# A nanobody against a Thermoprotei DNA methyltransferase

The target is methylated-DNA--protein-cysteine methyltransferase from Thermoprotei.

Target sequence: MDEEILYDVLEFIPMGYVTTYKALGKFLGINQRKVAYLLKNNKNPIIVPCHRVVMSNGELGGYTPYGKNFKKSLLESEGVKIVNGKVDKKCIIEDLSLLEKFY

Starting nanobody, numbered sequentially along the chain: QLQLVESGGGLVQPGGSLRLSCEASGFTVSSDNNGWYRQAPGKQRELVAFILDDGYPAYADSVKGRFTISRDNAKNTVYLQMNSLRPEDTAIYYCATIIRPPRRGERADKYWGKGTPVTVSS

A model of the two together, with the target as the first chain:
Amino acid sequence: MDEEILYDVLEFIPMGYVTTYKALGKFLGINQRKVAYLLKNNKNPIIVPCHRVVMSNGELGGYTPYGKNFKKSLLESEGVKIVNGKVDKKCIIEDLSLLEKFY
Amino acid sequence: QLQLVESGGGLVQPGGSLRLSCEASGFTVSSDNNGWYRQAPGKQRELVAFILDDGYPAYADSVKGRFTISRDNAKNTVYLQMNSLRPEDTAIYYCATIIRPPRRGERADKYWGKGTPVTVSS
């Protein structure tokens, strides 16, 4: 149930942007560790864009089993700007209630 | 209109090899990110291999060292070379493409093929 809702929210994050574990936790009413656990369980990674979730300070975090370097390259292929291992703040959506305005 | 058509599946003995092809049509200019997913009977679909627009590949742990993803942009085709096949590789294999949207901040279009079945059995 939380898993299905999480994956649906991920689908609304536009290409070229990311969100954070904190923002997802706040939006879904669950803690950040549960967000990370549910993301790790994604059986359709990339198509369901679990790679578009980073830490609040912009650091990428892990992307098991593919690795952080793959996550960086994937995000950059989508137009996300990454400098010194951190996603540019203008690419980070921190208030997920605003997603409907993109659509 | 973009279509993805997989081919190359079939019945093969354990230890054998197959090469899957995914031919795209309606494709225009931009390089895309492409992947192969599979779904075994009674299981959820899972990622097998993915290749970025610059050729950077990633693999599920269960297929690393046995499968190779590649792309021939001139033929508009993505390949999956599957070696050392095992019964647990039995599944329907689907090609997927994520198309970069024309404007930043738009949702990417995602396309799936209809699948090609692979059976690994004696």

Every structure and outcome here comes from prediction, and none from measurement.

## CDR2 and the target helix around F70

The first variant, F to L at position 50 with Y to M at position 56, is thought to leave the binder far less able to bind. In the starting design, which serves as the template, F50 rests on target I46 and Y56 lies across target N69, F70 and S73. The variant cannot be placed reliably on the target. Flat rings may cover these surfaces better than aliphatic chains, though either replacement could be responsible.

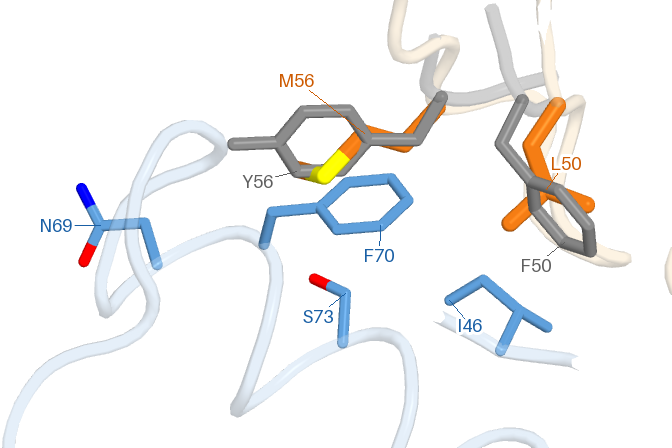
Y to M at position 56 and F to L at position 50, with old side chains gray, new ones orange and target I46, N69, F70 and S73 blue. In every panel, a dashed line is a polar contact in that particular model; the description keeps to bonds found in a majority of the models.

With L to F at position 52 and A to Y at position 58, the binder is predicted to bind far worse. The template's L52 meets target F70, S73 and L74, while its A58 meets target Y66 and F70. No dependable binding mode emerges, so crowding of the new rings around target F70 is only an inference.

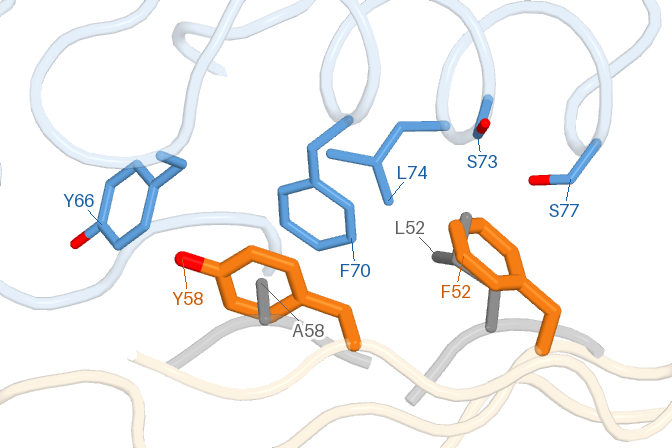
L to F at position 52 and A to Y at position 58, beside target Y66, F70, S73 and L74.

According to the model, A to W at position 58 with A to V at position 108 likely diminishes binding greatly. The binder's alanines lie at separate sites, A58 against target Y66 and F70 and A108, in CDR3, against target M15. Tryptophan may be too large for the first site, but the variant's placement is too uncertain to tell.

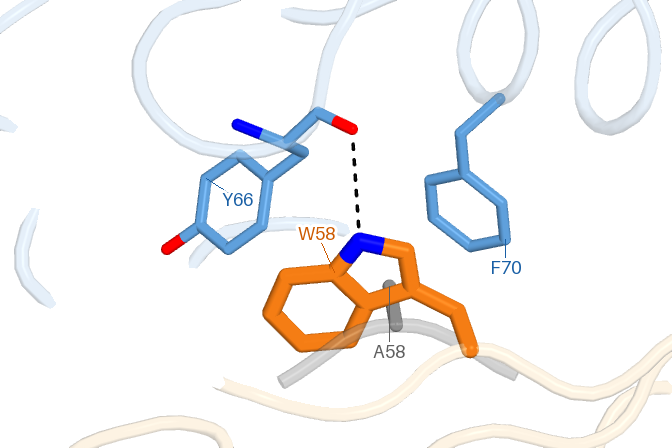
A to W at position 58, beside target Y66 and F70.

After L to M at position 52, D to T at position 53, I to M at position 98 and A to Y at position 108, the modelled interface is far less stable. Flexible methionines replace the branched side chains that fit against the target's F70 helix and its I46 and I47. Binder D53 only grazes target S77, and the tyrosine adds bulk where alanine meets target M15. Without a trustworthy structure, these effects cannot be separated.

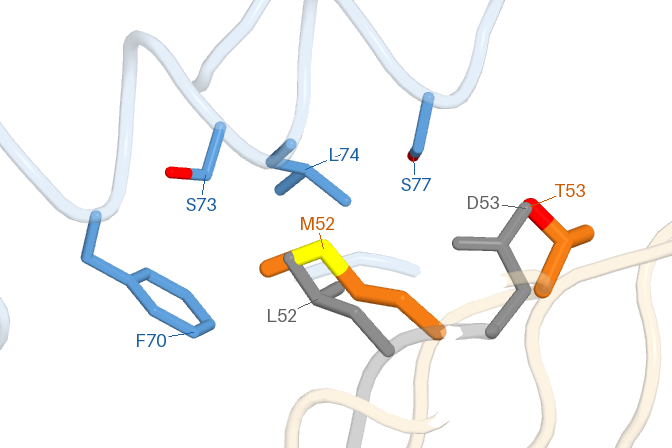
L to M at position 52 and D to T at position 53, near target F70, S73, L74 and S77.

## CDR3 at the target's M15 loop, and the neighbouring CDRs

The variant with V to L at position 29, D to Y at position 32, D to R at position 53 and R to V at position 104 is expected to be much less able to bind. The template's V29 and D32 make no lasting contact and its D53 very little, but its R104 hydrogen-bonds to the backbone of target G16 and leans on target Y17. A valine side chain cannot form that bond. This is just one possible cause, since the variant has no well-defined position on the target.

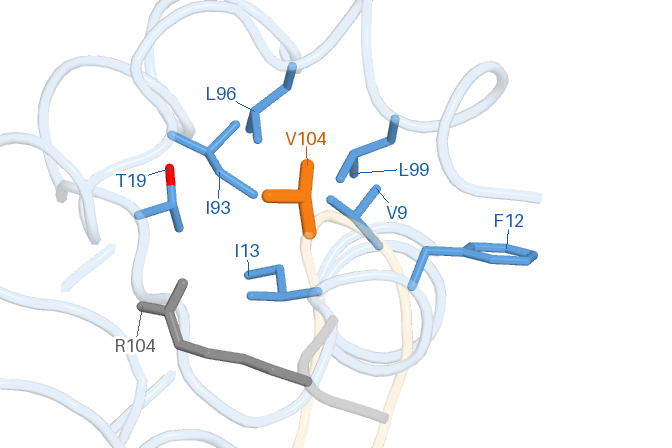
R to V at position 104, with the variant laid onto the template's pose near target F12, I13, I93 and L99.

With F to Y at position 50 and G to Y at position 105, the binder is predicted to bind worse. Binder Y50 still rests on target I46. Binder Y105 gives up glycine's backbone hydrogen bond with target M15, instead bonding to target Y17 and lying against it and F102. The binder also loses hydrogen bonds from L47 and R104 to the target backbone at K43 and G16. The new contacts may not repay those losses, although neither replacement is tested alone.

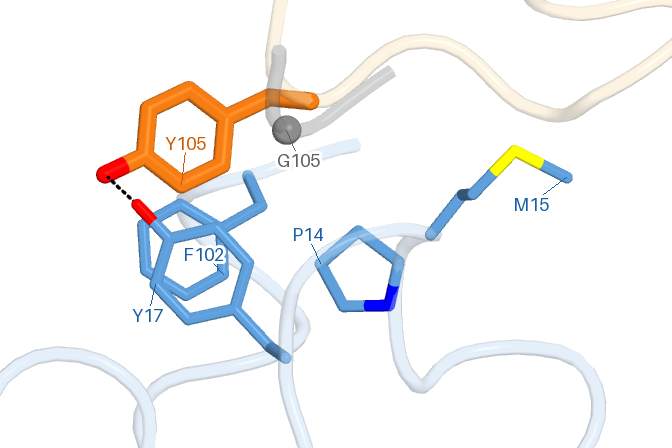
G to Y at position 105, beside target P14, M15, Y17 and F102.

The model suggests that combining F to E at position 50, L to Q at position 52, A to T at position 58 and R to K at position 100 sharply diminishes binding. The lysine keeps the charge of R100, which bonds to the backbone of target S77. The other replacements put polar groups where the template faces target I46, Y66, F70 and L74. Stripping water from such groups is costly, a plausible explanation that no reliable structure is available to support.

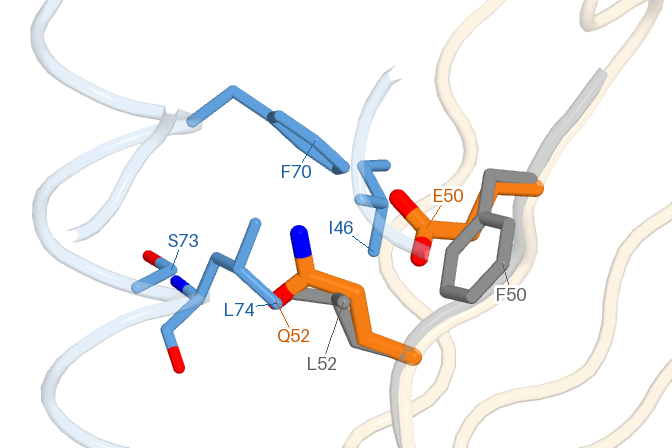
L to Q at position 52 and F to E at position 50, with the variant laid onto the template's pose near target I46, F70, S73 and L74.

After R to N at position 100 and R to M at position 104, the computed interface is less stable. Binder N100 trades the bond to target S77 for one to target R52 and contact with M15. Binder M104 leaves target G16 and Y17 for the hydrophobic I13, I93, L98 and L99. CDR3 gains other contacts, including a salt bridge from R107 to target D8. However, binder N33, Y56 and I98 lose hold of target S77, N69 and I46 respectively, suggesting that the loop's gains come at the expense of the central interface.

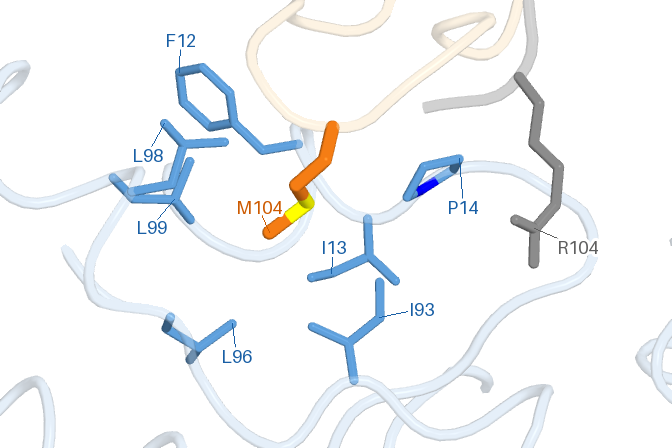
R to M at position 104, with the old binder laid onto the new pose near target I13, I93, L98 and L99.

## The target surface from Y66 to S77

The variant with A to I at position 58 is predicted to be better able to bind, and becomes the template. Binder I58 touches the same target Y66 and F70 as alanine, but its larger, branched side chain probably fills the space against their rings more fully. Elsewhere, binder R45 gains a backbone hydrogen bond to target N44, while binder D61 parts from target P65.

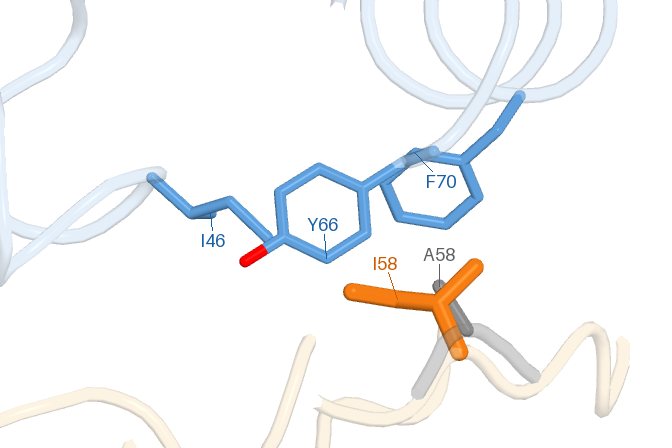
A to I at position 58, beside target I46, Y66 and F70.

With L to I at position 52, the binder is expected to bind worse, so the template keeps leucine. Both isomers contact target F70, S73 and L74, but the backbone bond from binder R45 to target N44 disappears. The local contacts do not explain the decline.

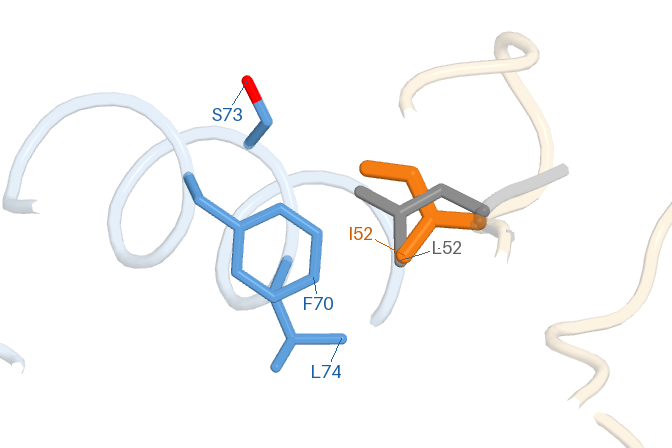
L to I at position 52, beside target F70, S73 and L74.

From what the model says, R to K at position 100 with A to N at position 108 likely enhances binding, and both enter the template. Binder K100 keeps the arginine's contact with target M15 and its bond to the backbone of S77, and now also nestles against S77. Binder N108 meets target M15 as alanine does. Binder R104 gains contact with target G16 but loses a bond to the backbone of G79. The slimmer lysine may fit better here, though the credit cannot be divided.

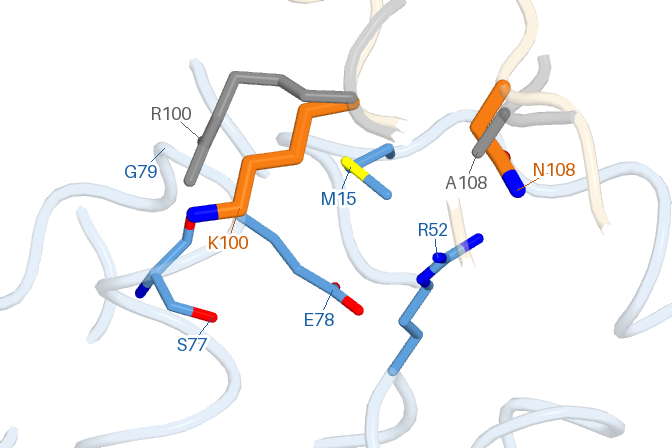
R to K at position 100 and A to N at position 108, near target M15, R52, S77 and G79.

After Y to W at position 59, the modelled interface is about as stable as before, and the template is unchanged. Either ring only brushes target Y66, so the extra aromatic surface seems to have little to act on.

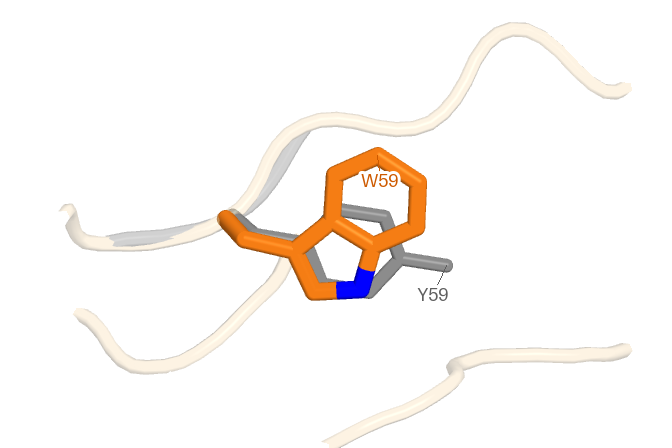
Y to W at position 59, with no target residue close enough to be drawn.

The variant with L to S at position 52 and Y to H at position 56 is predicted to be far less able to bind. Binder S52 hardly reaches target F70 and loses S73 and L74, while binder H56 keeps target F70 but loses S73. Binder N33, A96 and N108 also disengage from target S77, I47 and M15 respectively. The smaller, more polar pair probably leaves the helix poorly covered and loosens the wider interface.

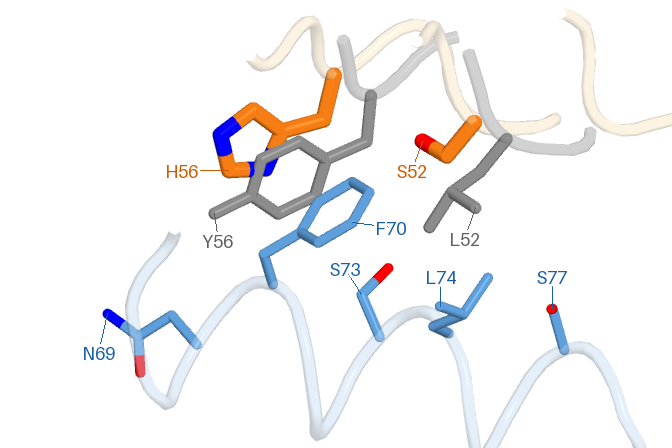
L to S at position 52 and Y to H at position 56, beside target N69, F70, S73 and L74.

With I to A at position 58 and N to A at position 108, both returns to the starting residue, the binder is expected to bind worse. A58 still touches target Y66 and F70, and A108 target M15. Binder D61 and R104 regain target P65 and G79, but binder A96 loses target I47. Thinner packing at position 58 would fit the earlier gain from isoleucine, while the part played by position 108 is unresolved.

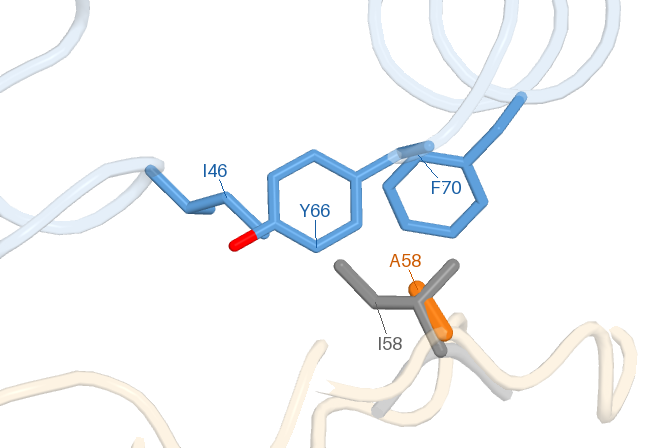
I to A at position 58, beside target I46, Y66 and F70.

## The CDR2 contact patch and the interface rim

According to the model, D to N at position 32, L to I at position 52, D to N at position 54 and I to R at position 99 together likely enhance binding, and all enter the template. Binder N32 stays out of steady contact, and I52 keeps target F70, S73 and L74. Binder N54 now just reaches target S73, and R99 skims target M15 as isoleucine does. Binder R104 loses its packing against target G16 and Y17.

These contacts do not explain the gain. The binder becomes more positively charged, which might help at longer range. Since I52 alone is unfavourable in an earlier template, it may be merely tolerated here.

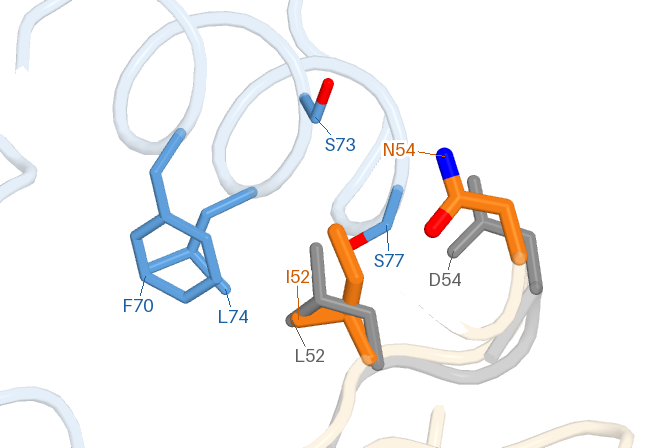
L to I at position 52 and D to N at position 54, near target F70, S73, L74 and S77.

The variant with only I to A at position 58 is predicted to be less able to bind, so isoleucine stays. Alanine still meets target Y66 and F70, while binder D61 recovers target P65 and binder R104 recovers target G16 and Y17. This isolates position 58 in a second background, and suggests that filling the space by the target's rings matters more than those outlying contacts.

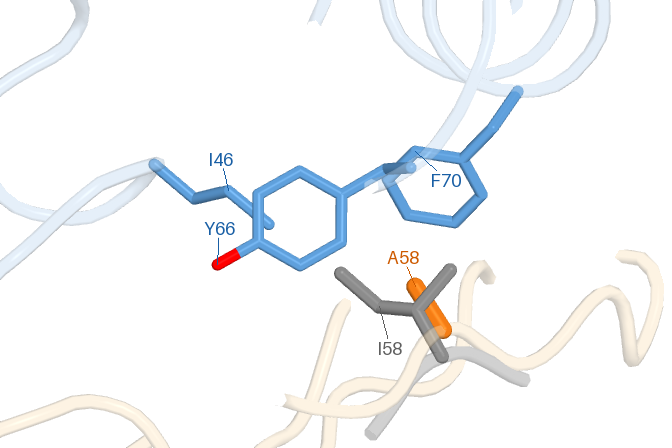
I to A at position 58, shown with target I46, Y66 and F70.

With D to Y at position 109, the binder is expected to bind about the same, and the replacement is not kept. Binder D109 has no lasting partner on the target, whereas Y109 lies against target M15. Binder K100 and P101 already touch that methionine, so more cover may add little.

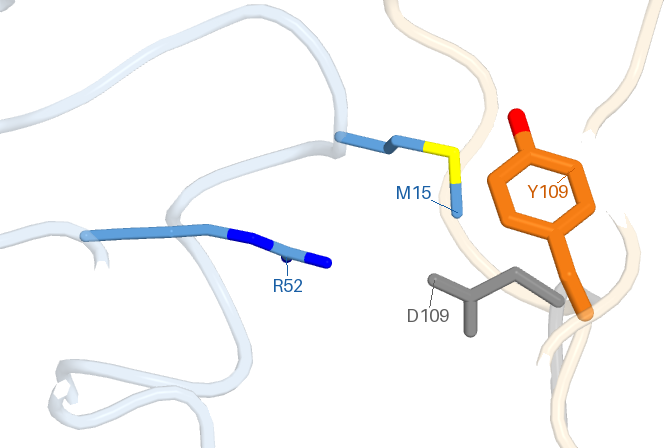
D to Y at position 109, near target M15 and R52.

## The whole interface

The best design carries N32, I52, N54, I58, R99, K100 and N108. It is predicted to bind far better than the start, with a confidently modelled interface.

Final sequence: QLQLVESGGGLVQPGGSLRLSCEASGFTVSSNNNGWYRQAPGKQRELVAFIIDNGYPIYADSVKGRFTISRDNAKNTVYLQMNSLRPEDTAIYYCATIRKPPRRGERNDKYWGKGTPVTVSS

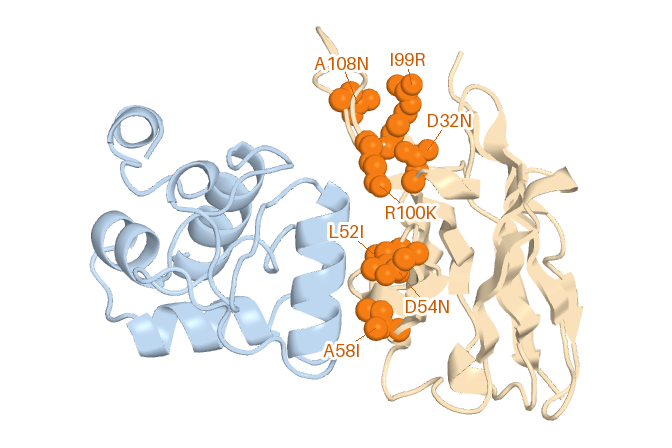
The final complex, with the target pale blue, the binder pale orange and side chains that differ from the start as orange spheres.

The predictions favor a closely fitted hydrophobic CDR2 against target Y66, F70 and L74. The clearest preference is isoleucine over alanine at binder position 58. Leucine or isoleucine serves at position 52, depending on the background, with aromatic F50 against target I46 and Y56 along the helix.

The favored designs also surround target I47 with binder Y37, A96, I98, K110 and W112. Polar anchors include binder N33 and K100 at target S77, binder K110 at target E11, and the binder backbone at R45 and L47 against target N44 and K43. Most of these positions are never varied, so their importance is inferred from structure alone.

The predictions disfavor variants with small or polar residues at position 52, large rings at 52 or 58, or no ring at 50, though all of that evidence comes from combined replacements. They give little reason to add outlying CDR3 contacts, especially where the central packing or backbone hydrogen bonds are lost in exchange.